The target is a bacterial deoxyuridine 5'-triphosphate nucleotidohydrolase.

Target sequence: MSHARKQDQDQHEPGHPPLQLRRLDARAVLPKRMTALAAGLDLAACLPEGDALELAVGARALVPTGWALAIAKGYEGQVRPRSGLALRHGLTVLNAPGTIDADYRGELRVLLVNLGTAPIRIEHATRVAQLVIAPVATVEVVEVEELPPNSKRGAGGFGSTGS

Starting sequence of the 64-residue minibinder: MSEEFIEEAAEKLRAKGIEAYVEEYKGDRWLMARDQGGTLFTTGLDNEAEIRRFVRYVIRFAEE

Predicted starting complex, target first:
Amino acid sequence: MSHARKQDQDQHEPGHPPLQLRRLDARAVLPKRMTALAAGLDLAACLPEGDALELAVGARALVPTGWALAIAKGYEGQVRPRSGLALRHGLTVLNAPGTIDADYRGELRVLLVNLGTAPIRIEHATRVAQLVIAPVATVEVVEVEELPPNSKRGAGGFGSTGS
Amino acid sequence: MSEEFIEEAAEKLRAKGIEAYVEEYKGDRWLMARDQGGTLFTTGLDNEAEIRRFVRYVIRFAEE
Repeated sequence: MSHARKQDQDQHEPGHPPLQLRRLDARAVLPKRMTALAAGLDLAACLPEGDALELAVGARALVPTGWALAIAKGYEGQVRPRSGLALRHGLTVLNAPGTIDADYRGELRVLLVNLGTAPIRIEHATRVAQLVIAPVATVEVVEVEELPPNSKRGAGGFGSTGS
Repeated sequence: MSEEFIEEAAEKLRAKGIEAYVEEYKGDRWLMARDQGGTLFTTGLDNEAEIRRFVRYVIRFAEE
């Protein structure tokens, strides 16, 4: 039975719930994909006018984005480093992948660490991380006495060889 | 980490004209500082040695 047309419709991404964002600061930069095929949305620092963040070597920073978000049920947010910043400066997201649960409604902030060799200065609107929205399985935790066997490895009781 | 240690760290910063306060994010607390030139600094509140280095760094930065 062929489902080519149904399969194409099932594999389309139209109808994914939107990521809802509430602006908390007039200067906040809206998260956007930089290209149509980018895996994530760029997250920019939202700092007061005239301010900049100094991140010493080995130091941790909590960087506001100026946005609160609502992630649809069945999904999670992941705050991931940007590869260019990690390579050139040693700047990464300390708790990557920084999980954001679907029921979180607070401001999205980025937890950075400087693993490089020099201080890093972060200015307002600097893109410091990316946000990836991914499906998450809903599971029921069930304690069992034994695990199901796999197709190749049973819990066989044969201890001796035929030699 | 005692509240007294955290407050002493913040007061050392304030004695040098540096704004200092504690913020909470997702159940974890952070020490925030802002010098008179508008330079911001942050550190976690889970390691006394890191907090001591933070205070020294911020004060030296502000004095330079």

All complexes described here are computed models, and the binding outcomes drawn from them are predictions rather than measurements.

The first mutant combines Y25->E and R34->I, and predicted affinity falls sharply. In the parent sequence, Y25 on the binder's first strand lies against target L62 and R109 and hydrogen bonds to the R109 backbone, while R34 on the second strand forms a salt bridge with target D51. The mutant cannot be placed reliably on the target. Losing either the aromatic ring or the charge pair could be responsible.

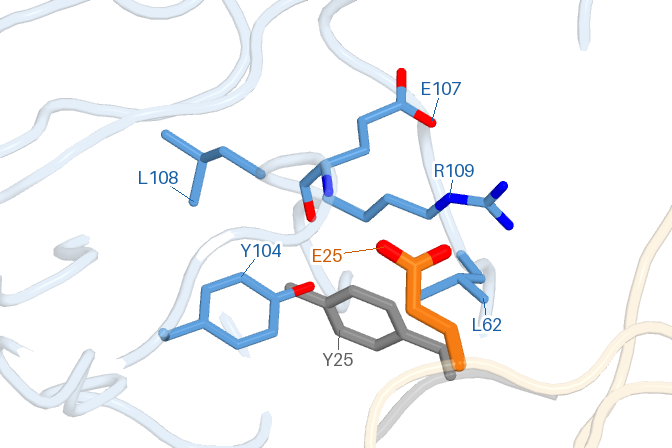
Y25->E laid onto the parent's pose, with the old side chain in gray, the new one in orange, and target L62, Y104, E107, L108 and R109 in blue. Dashes in these pictures mark polar contacts in a single prediction; a bond that most other predictions lack is treated as absent in the text.

With R34->Y alone, predicted affinity also decreases greatly. Tyrosine is large enough to offer some packing, but it has no positive charge to pair with target D51, and no dependable binding mode emerges. This suggests that the arginine's salt bridge matters more than its bulk.

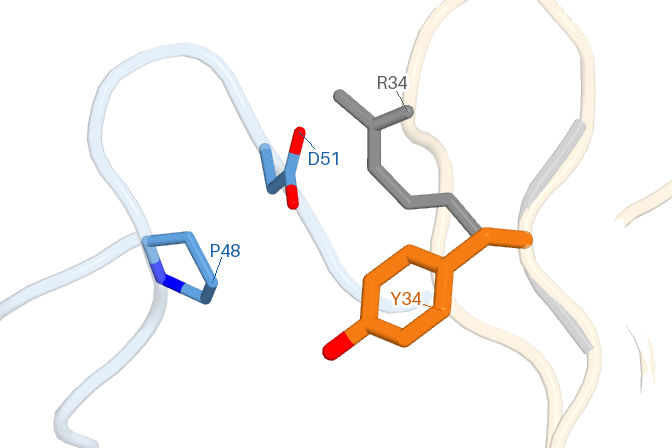
R34->Y superimposed on the parent's pose, beside target P48 and D51.

Pairing K26->G with F41->Y brings a steep fall in predicted affinity. Binder K26 reaches from a loop to target Y104, and F41, on the binder's third strand, rests against target E54. Glycine removes the loop side chain and probably loosens the backbone, whereas tyrosine adds only a hydroxyl. The mutant's placement is uncertain, and this pair alone cannot apportion the loss.

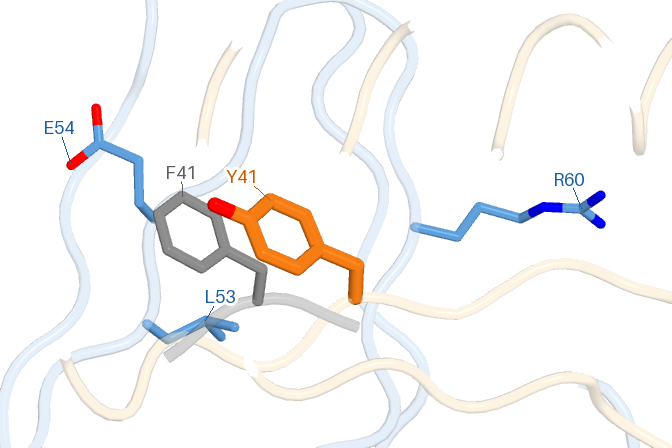
F41->Y with target L53, E54 and R60.

The next mutant carries I18->F and Y25->A, and its predicted affinity falls far below that of the parent sequence. Binder I18 is a loop residue with no consistent target contact, while alanine at 25 strips away the ring that covers target L62 and R109. The model finds no convincing complex. The missing tyrosine is the likelier cause, though phenylalanine at 18 could also disturb the binder's fold.

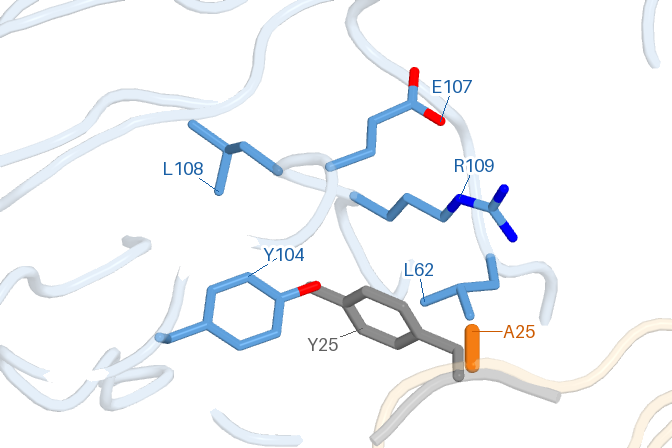
Y25->A among target L62, Y104, E107, L108 and R109.

When G38->R and G44->D are made together, predicted affinity decreases sharply. Both glycines belong to the binder's third strand: G38 makes a backbone hydrogen bond with target A52, and G44 only grazes target R60. Adding side chains might crowd or distort the strand, but without a trustworthy arrangement for the mutant, neither mutation can be singled out.

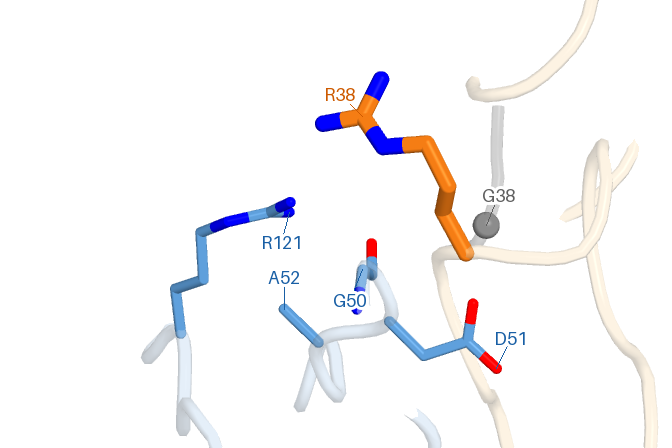
G38->R overlaid on the parent's pose, near target G50, D51, A52 and R121.

E23->R reverses a charge on the binder's first strand, and predicted affinity falls a long way. The glutamate forms a salt bridge with target R109, the same residue that binder Y25 leans on. An arginine here would set positive charge against positive charge, which plausibly explains why the binder no longer settles into a clear position.

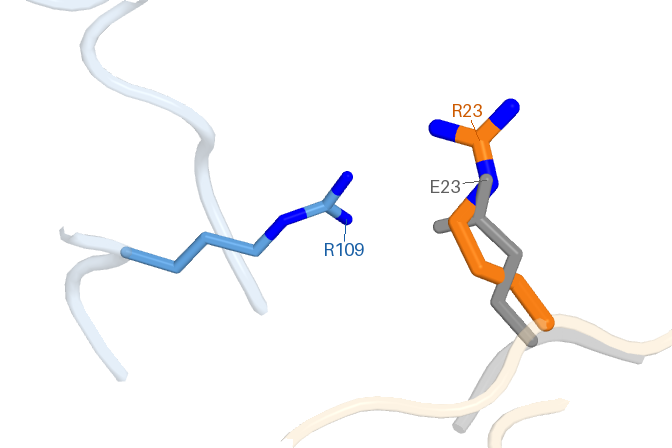
E23->R and target R109.

Predicted affinity also decreases with E23->K, plainly though less severely. Again the salt bridge to target R109 is impossible and the docking is uncertain. That both basic residues do worse than glutamate points to a preference for negative charge here, although the contacts do not explain why lysine costs less.

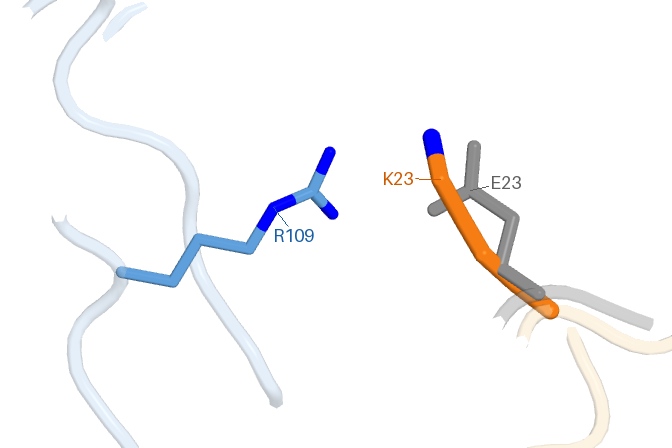
E23->K and target R109.

With L40->H, on the binder's third strand, predicted affinity rises sharply. The leucine lies over target D51, A52 and L53 while its backbone hydrogen bonds to that of target A52 and E54, pairing the strands as in a sheet. Histidine keeps all of this and adds a hydrogen bond to D51, and neighbouring binder T39 comes into contact with target E54. The likely advantage is a ring that can both pack and donate a hydrogen bond beside an acidic residue. This mutant becomes the parent sequence.

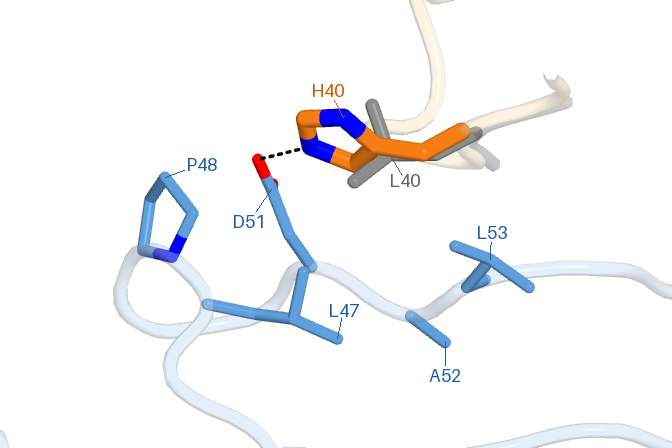
L40->H with target L47, P48, D51, A52 and L53.

E50->Y, in the binder's second helix, produces a large decrease in predicted affinity. In the parent sequence the glutamate makes a salt bridge with target R60. Tyrosine gives up that charge and adds a bulky ring, and either change might account for the poorly defined complex that results.

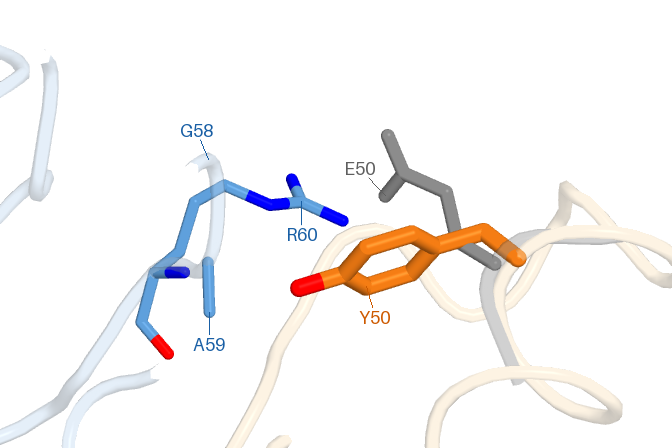
E50->Y laid onto the parent's pose, next to target G58, A59 and R60.

Predicted affinity falls with G37->D, in the loop leading into the binder's third strand. Glycine and aspartate alike only brush target G50, so the contacts do not explain the result. The loop may need glycine's backbone freedom, or an added acid may be unwelcome in the vicinity of target D51.

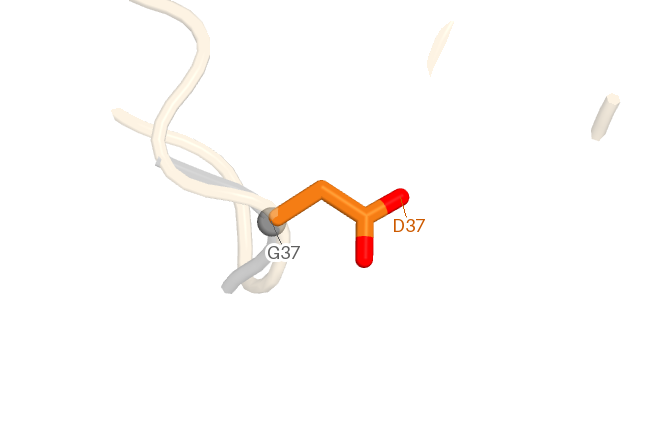
G37->D, with no target residue near enough to be drawn.

The double mutant T39->V and H40->M shows a steep decrease in predicted affinity. In the parent sequence, T39 touches target E54 and H40 hydrogen bonds to target D51. Both replacements are nonpolar, and the mutant's position on the target is unresolved. Methionine's inability to donate a side-chain hydrogen bond is a reasonable explanation, but the valine may contribute too.

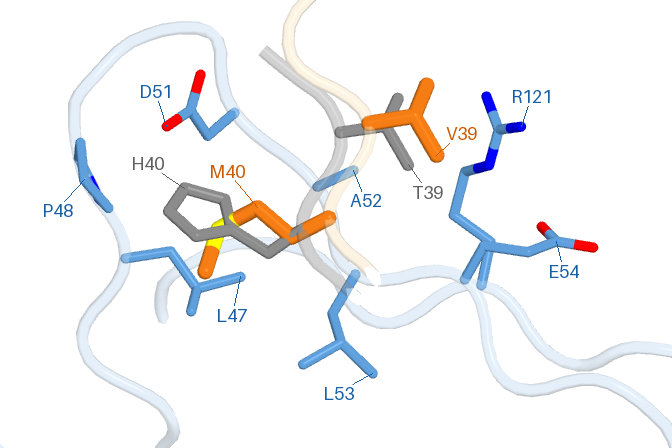
H40->M and T39->V with target residues including D51, A52, L53, E54 and R121.

K26->R and F61->R come together, and predicted affinity increases. At binder position 26, arginine does what lysine does in the current parent sequence, lying against target Y104 and hydrogen bonding to the backbone of target T99. At 61, in the second helix, a phenyl ring resting on target E54 gives way to a salt bridge with it. Binder T39 and Y57 stop packing against E54, although Y57 keeps its hydrogen bond there, and T39 gains one to target R121. The new charge pair looks the likelier source of the gain, but neither mutation is tested alone. Both are carried forward in the parent sequence.

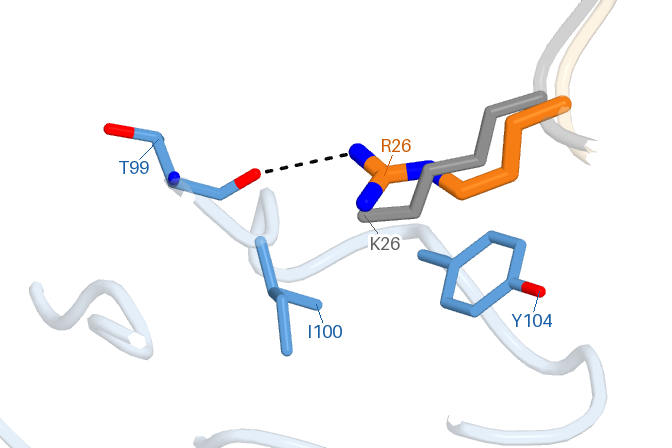
K26->R beside target T99, I100 and Y104.

For Y25->R with Y57->I, predicted affinity falls heavily. Binder Y25 loses the ring that sits on target L62 and R109. Binder Y57, which contacts target A56 from the second helix, loses the hydroxyl suited to bonding with target E54. No reliable complex is obtained. Every mutant that replaces Y25 has so far fared badly, but always with a second mutation present.

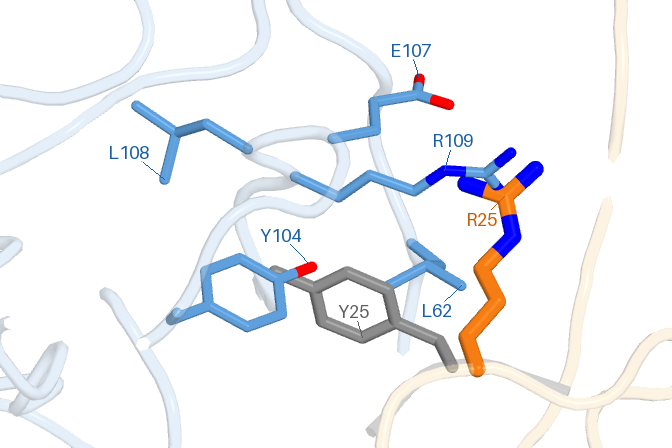
Y25->R superimposed on the parent's pose, among target L62, Y104, E107, L108 and R109.

T42->G decreases predicted affinity. From the binder's third strand, threonine hydrogen bonds to the backbone of target R60 and L62, whereas glycine retains only a glancing contact with R60. The loss of these bonds probably explains the decrease, and glycine's low tendency to form strands may add to it.

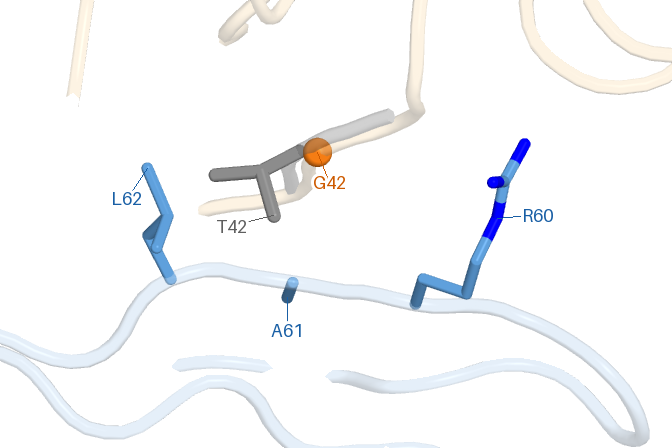
T42->G with target R60, A61 and L62.

H40->W leaves predicted affinity essentially unchanged. Tryptophan reproduces the histidine's interactions: the packing over target D51, A52 and L53, the backbone pairing with target A52 and E54, and the hydrogen bond to D51. Both rings carry an NH donor, and the site apparently has room for the larger one without rewarding it. The parent sequence keeps histidine.

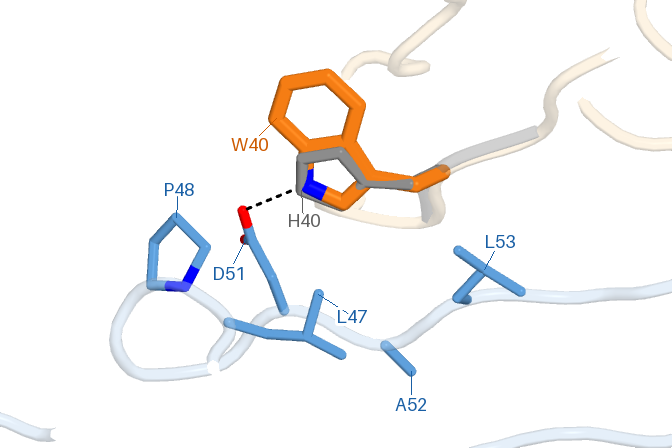
H40->W with target L47, P48, D51, A52 and L53.

With M32->G, on the binder's second strand, predicted affinity falls. Methionine makes only marginal contact with target R109, and glycine makes no lasting contact at all. So small a change at the interface hardly accounts for the result. The methionine may instead support the binder's own sheet and the side chains displayed on it.

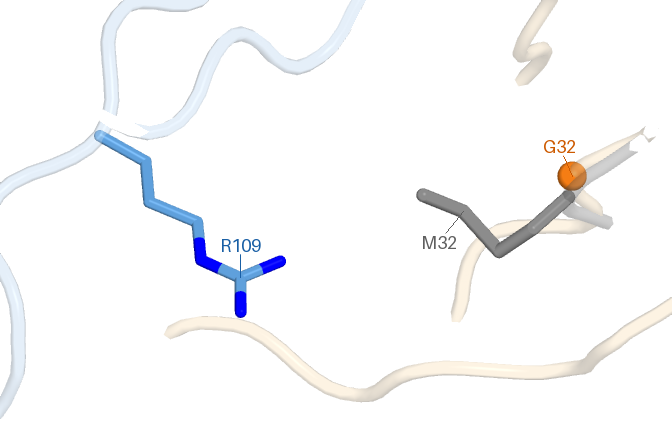
M32->G and target R109.

Predicted affinity rises with G44->P. Where glycine merely skims target R60, the proline ring sits against it, although binder T42 gives up its hydrogen bond to the R60 backbone. Added packing, perhaps helped by a stiffer backbone in this part of the third strand, seems to outweigh that loss. The proline joins the parent sequence.

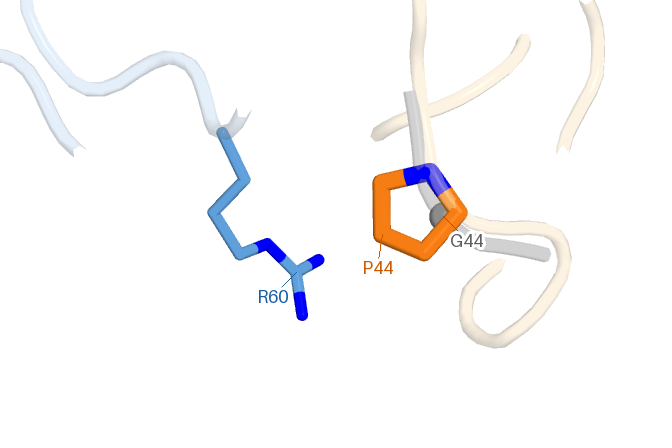
G44->P and target R60.

H40->F makes predicted affinity fall sharply. Phenylalanine preserves the backbone pairing with target A52 and E54 and still touches target L53, but it loses the hydrogen bond to target D51 and the packing against D51 and A52. A new hydrogen bond from binder Y25 to the backbone of target E107 does not compensate. Taken with leucine, methionine and tryptophan, this argues that position 40 needs a hydrogen bond donor, and that an aromatic ring alone is insufficient.

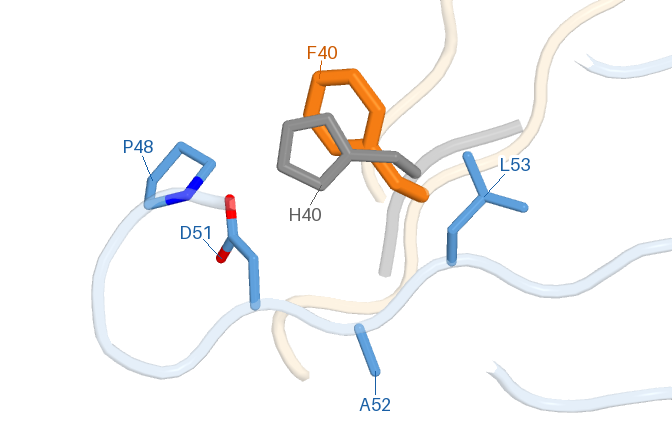
H40->F with target P48, D51, A52 and L53.

When F41->Y is made by itself, predicted affinity holds about steady. Either ring rests against target E54, and the hydroxyl adds no new interaction, so the parent sequence retains phenylalanine. This tolerance suggests that K26->G is the damaging half of the earlier pair, with the caveat that the surrounding sequence now differs.

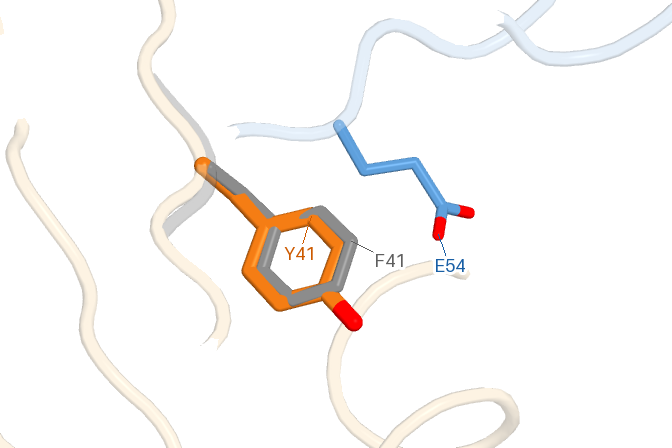
F41->Y and target E54.

The best design overall carries K26->R, L40->H, G44->P and F61->R. Its predicted affinity is far above that of the starting sequence, and its interface is modelled with confidence.

Final sequence: MSEEFIEEAAEKLRAKGIEAYVEEYRGDRWLMARDQGGTHFTTPLDNEAEIRRFVRYVIRRAEE

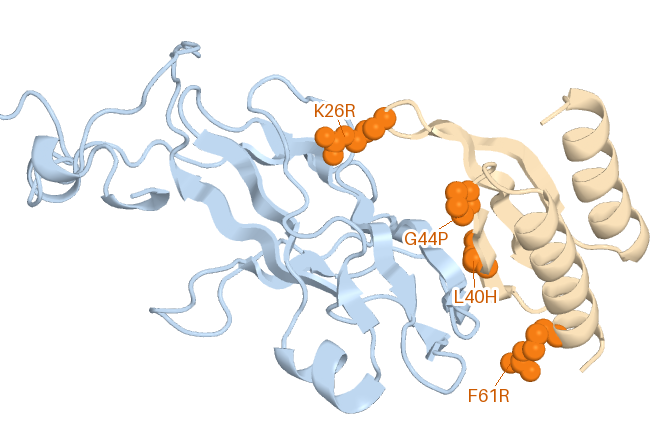
The whole final complex, with the target in pale blue, the binder in pale orange, and side chains that differ from the start as orange spheres.

The predictions favor a binder that pairs a strand with target A52 to E54, here through the backbone of binder G38 and H40. The clearest side-chain preference is at binder position 40, where a ring that donates a hydrogen bond to target D51, histidine or tryptophan, does much better than leucine or phenylalanine. Along the same strand, position 41 accepts phenylalanine or tyrosine, threonine at 42 bonds to the target backbone, and proline at 44 gives target R60 a surface to lie against.

Around that strand, the models favor complementary charges: acidic E23 on the binder opposite target R109, and basic R34 opposite target D51. Binder R61 opposite target E54 fits the pattern, although its benefit is seen only together with R26. Target R60 pairs with binder D46 in the final complex, and binder E50 is preferred over tyrosine even though its own salt bridge is not among the final contacts. Aromatic packing comes from binder Y25 over target L62 and R109, binder Y57 beside target A56, and the untested binder W30 over target R60, A61, L62 and L111. Lysine or arginine at binder position 26 reaches target T99 and Y104.

The changes to avoid, on these predictions, are a positive charge at binder position 23, loss of the positive charge at 34, a side chain with no donor at 40, and probably removal of the ring at 25. Glycine at 32 or 42 and aspartate at 37 also lower predicted affinity, so even positions such as 32 and 37, which scarcely meet the target, cannot be assumed free to vary.